The target is the immunity protein Imm1 from Pirellulaceae.

Target sequence: MLKLQSIQDFHDVSDASELAGLLERLIAPDGTGAFWLHRDGECELALFLNGRRAAVYRSTDGSWSSTPHASDDDCEQFRLENGQIDDFPLSQCVPTADGIAAFLATARTGQLSGNIAWD

Starting nanobody, numbered sequentially along its chain: QVQLQESGGGLVQAGGSLRLSCAASGGKGSIRTMAWFRQAPGKAREFAAGIITFLNKTDYEDSVKGRFTISRDNAKNTMYLQMNSLKPEDTAVYYCAASMGKNPSAIDPEDEYDYWGKGTQVTVSS

Computed backbone of the complex, before any changes:
């Protein structure tokens, strides 16, 4: 029902409470990672980590993590599957811990988390 | 200002293969959605294949599923369309399209795309 996709593989998840431990195992030692949470075969939430910052996207309504006063022009690079690199502007990035917490809270409650701004 | 440059078109026999390339340059920010559209003589331009980059989500028009594969090369900021098992009905001008919109809603409508290449001709002989 729930599956967490990492760059390398898909991981079955019985319930959203398991995600924190799973992410802890899957995030690389340098703090990088990319994760897509699927419910019933459809991606609903994505988390991107580049070792410096995080970006979070909810595909069901198109909401992005937000840092409202940060640059829309300056970007951070995030590695995705197949060596693909996407640039996200600093205005969509948040501190790594805040992004992980936002991903987990949103997955557990179905509501955009309160610990960051969303746009 | 994003600029898109297609290449790789040409004449090929039915059953053959071609690989189209679309090199993107210019502009700031991330290209979020890219697609190939095609226009056969006397027909409206139609969606062929597309990708939402950060979701690893691809979509294909039914007549090309299983024969065409869209992909992207991060090092060259280039999208590809691998076209196998080509048929005469695949003859068209192929256009690369790109969007930098934060919240892609659908891949297939033309009005989702802000930037367009000039097109490359693909001709499949019988």
């Amino acid at each position: 029902m729930l599956k967490l996709q990492s760059i390398q593989d898909f991981h079955d998840v019985s319930d959203a409470s398991e995600l924190a431990g799973l992410l802890e195992r899957l995030i690389a030692p340098d703090g990088t990672g990319a994760f897509w949470l699927h419910r019933d075969g459809e991606c609903e939430l994505a988390l991107f980590l580049n070792g410096r910052r995080a970006a979070v996207y909810r595909s069901t309504d198109g909401s992005w993590s937000s840092t409202p006063h940060a640059s829309d022009d300056d970007c951070e690079q995030f590695r995705l599957e197949n060596g693909q690199i996407d640039d996200f502007p600093l205005s969509q990035c948040v501190p790594t811990a805040d992004g992980i917490a936002a991903f987990l809270a949103t997955a557990r409650t179905g509501q955009l988390s309160g610990n960051i701004a969303w746009d | 200002q994003v600029q898109l440059q297609e290449s790789g078109g040409g004449l090929v026999q039915a059953g053959g293969s071609l690989r189209l390339s679309c090199a993107a340059s210019g502009g700031k920010g991330s290209i979020r959605t890219m697609a190939w559209f095609r226009q056969a003589p006397g027909k409206a331009r139609e969606f062929a294949a597309g990708i939402i980059t950060f979701l690893n989500k691809t979509d294909y028009e039914d007549s090309v599923k299983g024969r065409f594969t869209i992909s992207r090369d991060n090092a060259k900021n280039t999208m590809y369309l691998q076209m196998n098992s080509l048929k005469p009905e695949d003859t068209a001008v192929y256009y690369c399209a790109a969007s930098m919109g934060k919240n892609p809603s659908a891949i297939d409508p033309e009005d989702e795309y802000d930037y367009w290449g000039k097109g490359t001709q693909v001709t499949v002989s019988s």

All structures and outcomes below are computed predictions, and none has been tested by experiment.

## Variant 1: position 32

According to the prediction, changing R to L at position 32 gives a variant that binds worse than its parent, the best design so far. In CDR1, R32 rests against target F88 and hydrogen-bonds to target Q92. Leucine's side chain cannot form that bond, a plausible cost, though the variant has no reliable pose. The parent stays.

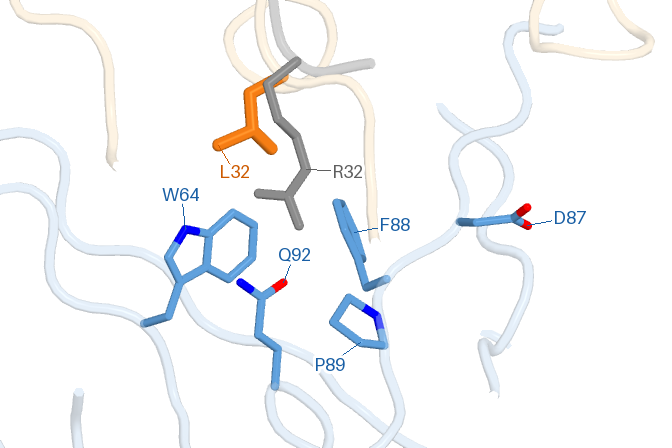
R to L at position 32, with the old side chain gray, the new one orange, and target residues including F88 and Q92 blue. Only one of the repeated predictions is pictured each time, with dashes for its possible hydrogen bonds; the text goes by what most predictions agree on, which may be fewer bonds.

## Variant 2: position 54

Following F to T at position 54, the binder is predicted to bind more weakly. F54 in CDR2 nestles among target F48, Y57, W64 and F88, with a backbone hydrogen bond to target W36. The variant's placement is uncertain, but threonine is probably too small and polar for this aromatic pocket. F54 is kept.

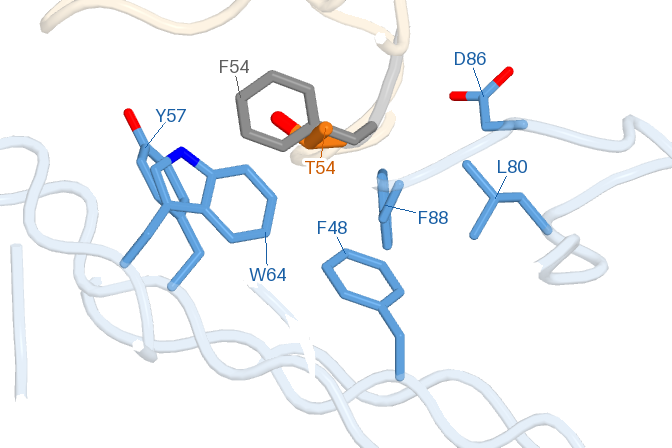
F to T at position 54, among target F48, Y57, W64 and F88.

## Variant 3: position 103

With N to G at position 103, the modelled binder may well bind much as before. N103 in CDR3 lies against target G62, whereas glycine only grazes target Y57. Elsewhere, binder N56 gains packing against target E81. The asparagine side chain seems dispensable in this background, but with no advantage to glycine, the parent stays.

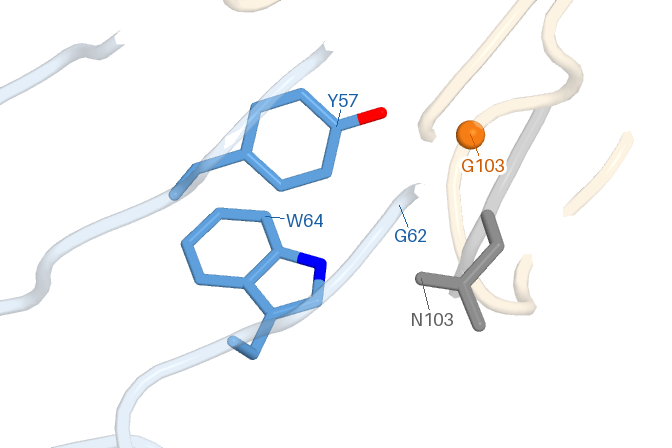
N to G at position 103, beside target Y57, G62 and W64.

## Variant 4: position 104

The prediction is that P to E at position 104 makes binding worse than the parent's. P104 only brushes target Y57, and the variant cannot be placed with confidence. So light a contact explains little, although proline's rigid ring may help shape CDR3. Proline stays.

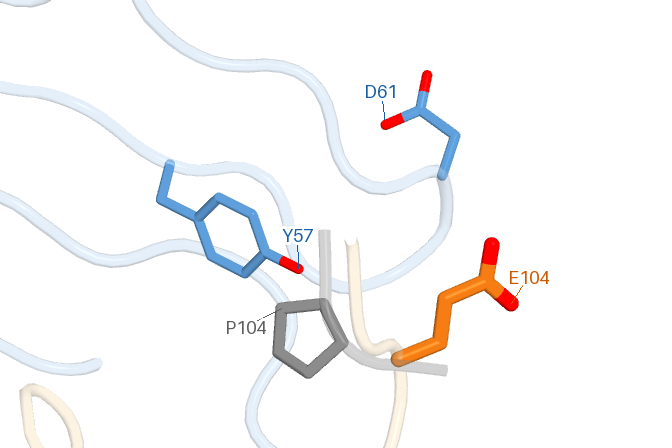
P to E at position 104, overlaid on the parent's pose near target Y57 and D61.

## Variant 5: positions 54 and 55

After F to W at position 54 and L to F at position 55, computed binding is weaker. In the parent, F54 occupies the aromatic pocket and L55 leans on target Y57. Larger rings may crowd this region, but no dependable pose confirms it, and the two effects cannot be separated. Neither substitution is kept.

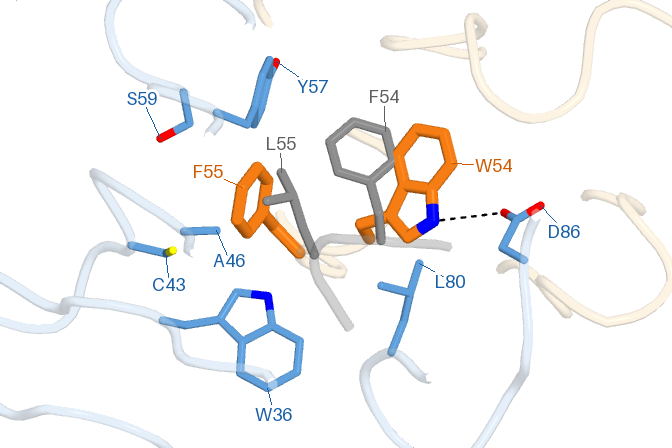
F to W at position 54 and L to F at position 55, near target W36, Y57 and L80.

## Variant 6: positions 29 and 103

With G to S at position 29 and N to W at position 103, the binder is expected to bind less avidly. The parent's G29 has no lasting target contact, while N103 sits against target G62. The new pose is unresolved; either lost glycine flexibility or tryptophan's bulk could be responsible. The parent is retained.

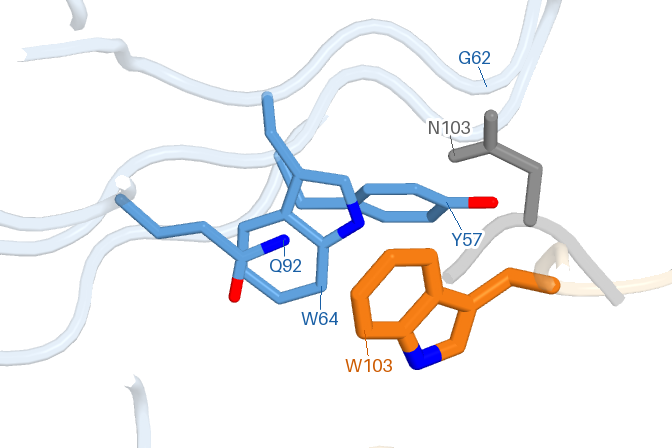
N to W at position 103, overlaid on the parent's pose near target Y57, G62 and W64.

## Variant 7: positions 30 and 109

According to the prediction, the variant with S to T at position 30 and P to S at position 109 binds better than the parent. S30 only skims target D87, whereas T30 hydrogen-bonds to its backbone, perhaps because branching orients the hydroxyl. Position 109 makes no stable contact in either form. Binder N56 and K102 also gain packing against target E81 and W64, respectively. Neither substitution can be credited alone, and both pass into the new parent.

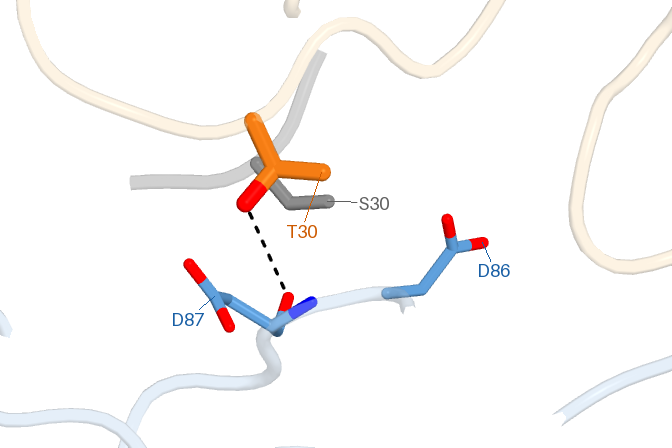
S to T at position 30, beside target D86 and D87.

## Variant 8: positions 28 and 101

Following K to V at position 28 and G to K at position 101, the binder is predicted to bind more strongly. Neither position holds a target contact before or after, but their neighbors' contacts change. Binder G29 forms a backbone-to-backbone hydrogen bond with target D87, binder R32 bonds to that same residue's backbone, and binder N103 bonds to target W64. Meanwhile, binder T30 loses its bond to target D87, and binder F54 leaves target F88. The pair may act by resettling the loops, and this variant becomes the parent.

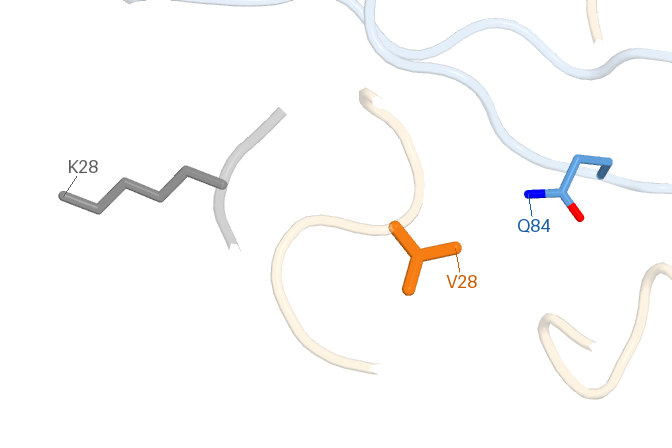
K to V at position 28 near target Q84, with the earlier binder overlaid on the variant's pose.

## Variant 9: position 100

With M to T at position 100, the modelled binder may well bind far more avidly. Neither side chain steadily touches the target. The gains appear in CDR2, where K57 forms a salt bridge with target E42 and T53 recovers the starting design's backbone hydrogen bond to target Q84. A shorter residue in CDR3 might let the binder seat differently, though the contacts do not show how. T100 is carried forward.

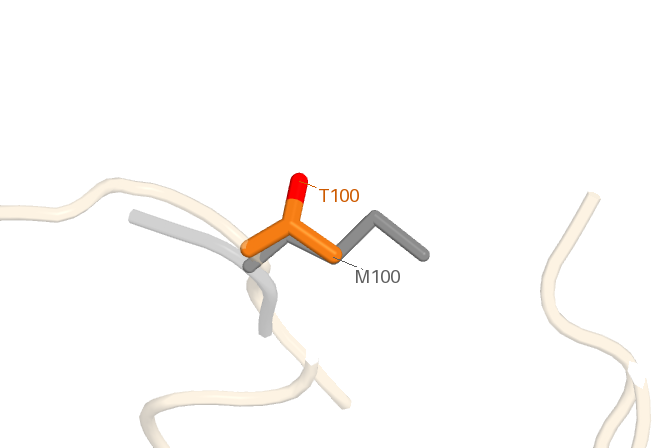
M to T at position 100, with no target residue near enough to draw.

## Variant 10: positions 54 and 102

By prediction, the variant with F to Q at position 54 and K to N at position 102 binds far worse than the parent. F54 fills the aromatic pocket, while K102 packs against target W64 and Q92, makes a backbone hydrogen bond to that tryptophan, and pairs with target D119. No trustworthy pose emerges, but losing both the ring and the positive charge probably undermines the CDR2 and CDR3 contacts. Both substitutions are dropped.

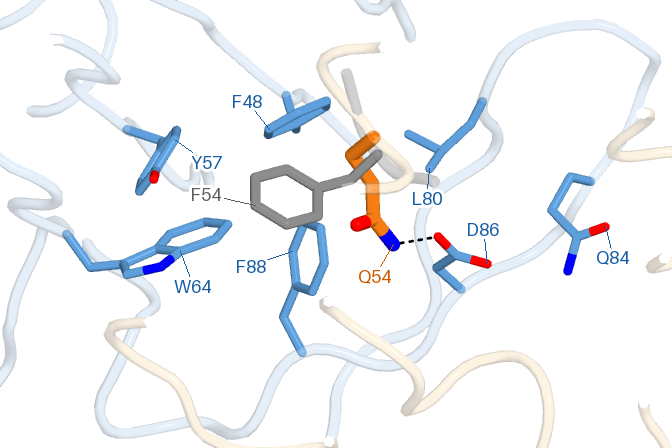
F to Q at position 54, among target F48, Y57 and W64.

## Variant 11: positions 29 and 103

After G to S at position 29 and N to L at position 103, predicted binding is much weaker. G29 now bonds with the backbone of target D87, and N103 hydrogen-bonds to target W64 and the backbone of target G62. Leucine lacks a polar side chain, and serine may distort CDR1, but the variant's uncertain pose leaves the cause open. The parent stays.

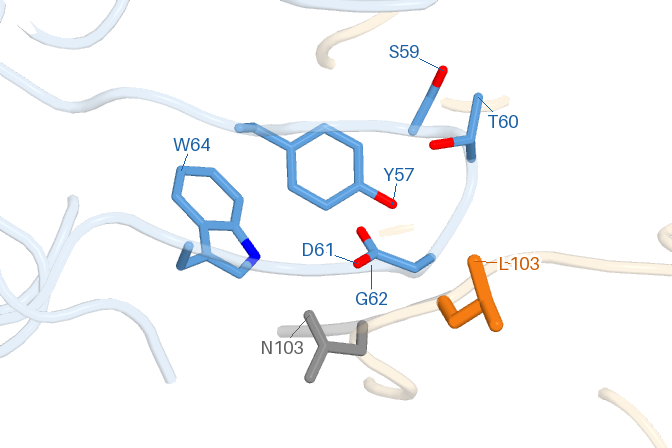
N to L at position 103, near target Y57, G62 and W64.

## Variant 12: positions 55 and 57

With L to Q at position 55 and K to R at position 57, the binder is expected to bind far less avidly. In the parent, L55 contacts target Y57, and binder K57 pairs with target E42. Glutamine is less hydrophobic, while arginine keeps the charge but alters its reach and shape. Either could matter, and there is no reliable pose to consult. Neither is kept.

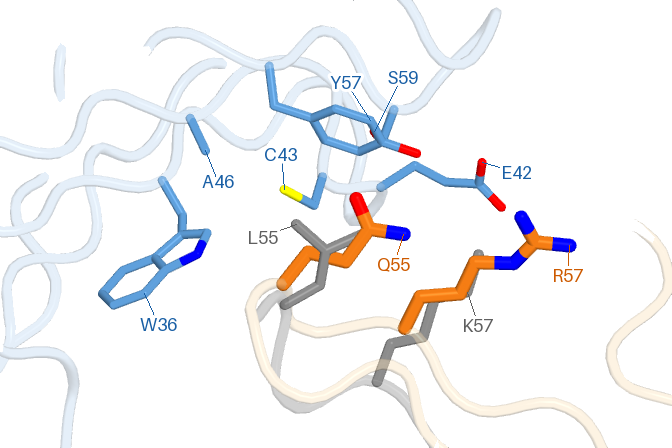
L to Q at position 55 and K to R at position 57, near target W36, E42 and Y57.

## Variant 13: positions 32 and 102

According to the prediction, the variant with R to T at position 32 and K to R at position 102 binds far worse than the parent. T32 gives up arginine's contacts with target D87 and F88. R102 keeps the backbone bond to target W64 but loses the packing on target W64 and Q92 and the salt bridge to target D119. Binder K57 also parts from target E42. Charge alone apparently does not preserve lysine's contacts here, although either substitution could drive the decline. The parent is retained.

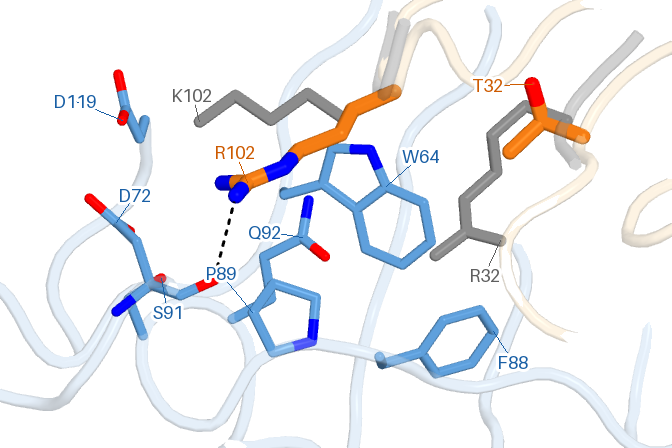
R to T at position 32 and K to R at position 102, near target W64, F88, Q92 and D119.

## Variant 14: positions 53 and 56

Following T to N at position 53 and N to I at position 56, computed binding is much weaker. N53 merely grazes target Q84, where T53 makes a backbone hydrogen bond. I56 trades a hydrogen bond to target E81 for packing against target W36 and E81. Binder K57 loses its salt bridge, and framework N74 loses its bond to the backbone of target N82. The hydrophobic contact seems a poor exchange for these polar links, and the parent stays.

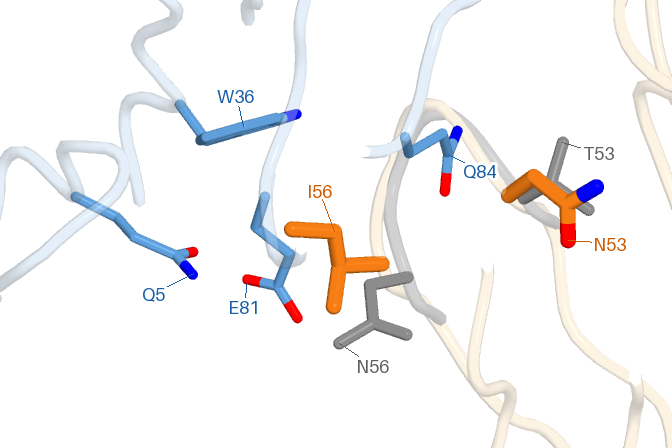
T to N at position 53 and N to I at position 56, near target W36, E81 and Q84.

## Variant 15: positions 29 and 54

With G to L at position 29 and F to N at position 54, the modelled binder may well bind far less avidly. Leucine adds bulk where G29 meets the backbone of target D87, and asparagine removes the ring lying against target F48, Y57 and W64. Both are plausible costs, though the variant's placement is unresolved. Neither substitution is kept.

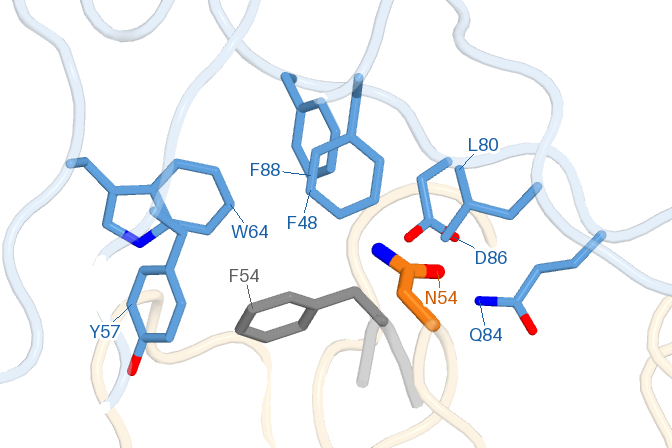
F to N at position 54, overlaid on the parent's pose among target F48, Y57 and W64.

## Variant 16: positions 29 and 32

The prediction is that G to V at position 29 with R to K at position 32 makes binding far worse than the parent's. K32 preserves arginine's contacts with target D87 and F88, but V29 loses glycine's backbone bond. Binder F54 regains target F88, while binder T53, K57 and N74 lose their links to target Q84, E42 and N82. The pattern casts suspicion on valine without isolating it. The parent stays.

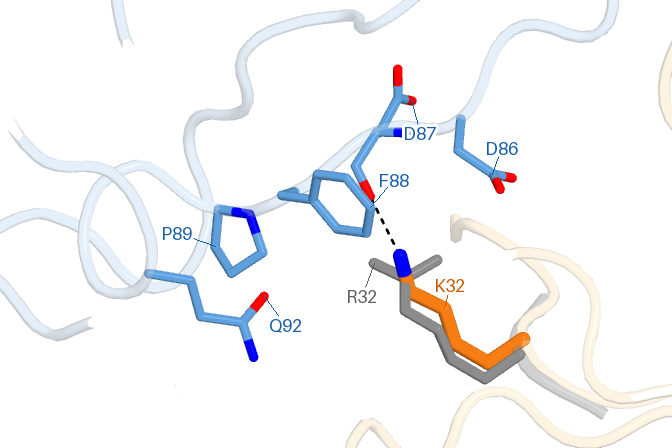
R to K at position 32, beside target D87, F88 and Q92.

## Variant 17: position 112

After E to L at position 112, the binder is predicted to bind more strongly. This CDR3 position has no persistent target contact with either residue, and binder N103 loses its hydrogen bond to target W64, so the contacts do not explain the gain. Removing a negative charge might reduce repulsion from this acidic target. The variant becomes the parent.

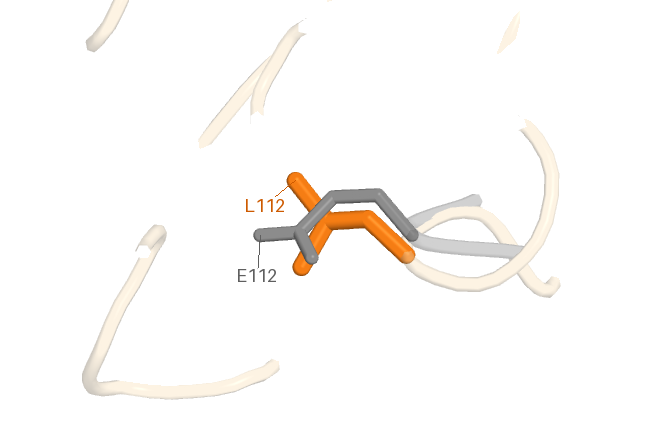
E to L at position 112, with no target residue within drawing range.

## Variant 18: position 29

With G to S at position 29, the binder is expected to bind far less avidly. Serine packs against target D87 and hydrogen-bonds to it, but glycine's backbone-to-backbone bond disappears, as does the bond from binder N74 to target N82. This lone substitution suggests that even a small side chain disturbs the close approach of the backbones, which fits the decline in every paired variant that replaces G29. The parent is retained.

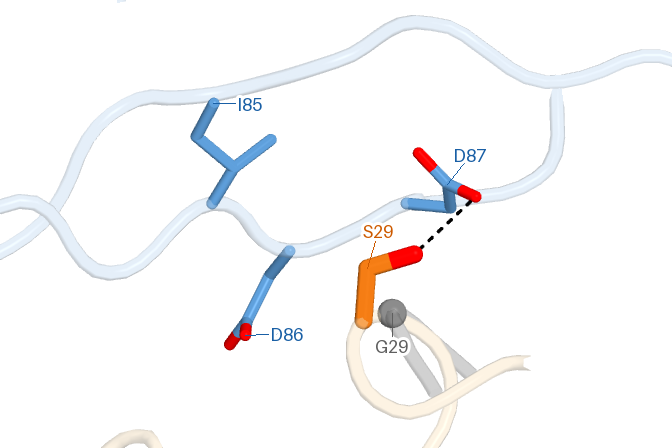
G to S at position 29, beside target I85, D86 and D87.

## What the predictions favor

The best design is variant 17, predicted to bind far better than the start and modelled with a confident interface. It carries V28, T30, T100, K101, S109 and L112.

Final sequence: QVQLQESGGGLVQAGGSLRLSCAASGGVGTIRTMAWFRQAPGKAREFAAGIITFLNKTDYEDSVKGRFTISRDNAKNTMYLQMNSLKPEDTAVYYCAASTKKNPSAIDSEDLYDYWGKGTQVTVSS

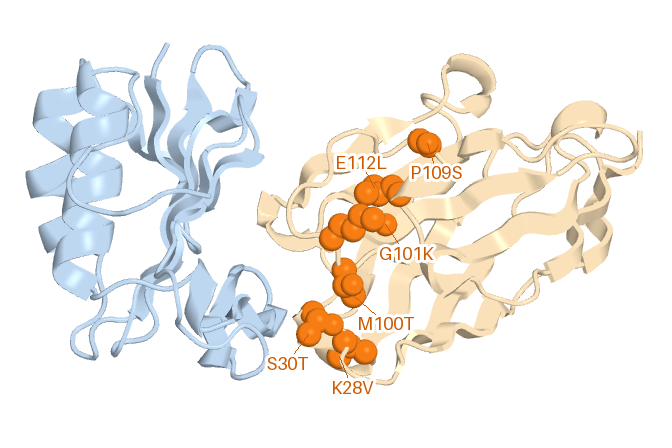
The final complex, with the target pale blue, the binder pale orange, and side chains that differ from the start as orange spheres.

None of the retained substitutions holds a steady target contact in the final model, so they probably help indirectly, perhaps through loop shape or charge.

At the interface, the predictions favor glycine at binder position 29 against the backbone of target D87, and a long basic residue at 32 reaching target D87 and F88. In CDR2, they favor F54 in the pocket of target F48, Y57 and W64, with hydrophobic L55 alongside. Around these, polar T53, N56 and K57 engage target Q84, E81 and E42, while framework R72 and N74, never varied, bond to target Q84 and N82. In CDR3, K102 combines packing on target W64 and Q92 with a salt bridge to target D119.

The evidence is most direct for binder G29, R32, F54 and P104, where single substitutions lower predicted binding; the other preferences rest on contacts and paired changes. The predictions argue against any side chain at 29, an uncharged residue at 32 or a polar one at 54. They favor preserving the contact residues and varying the loop positions around them.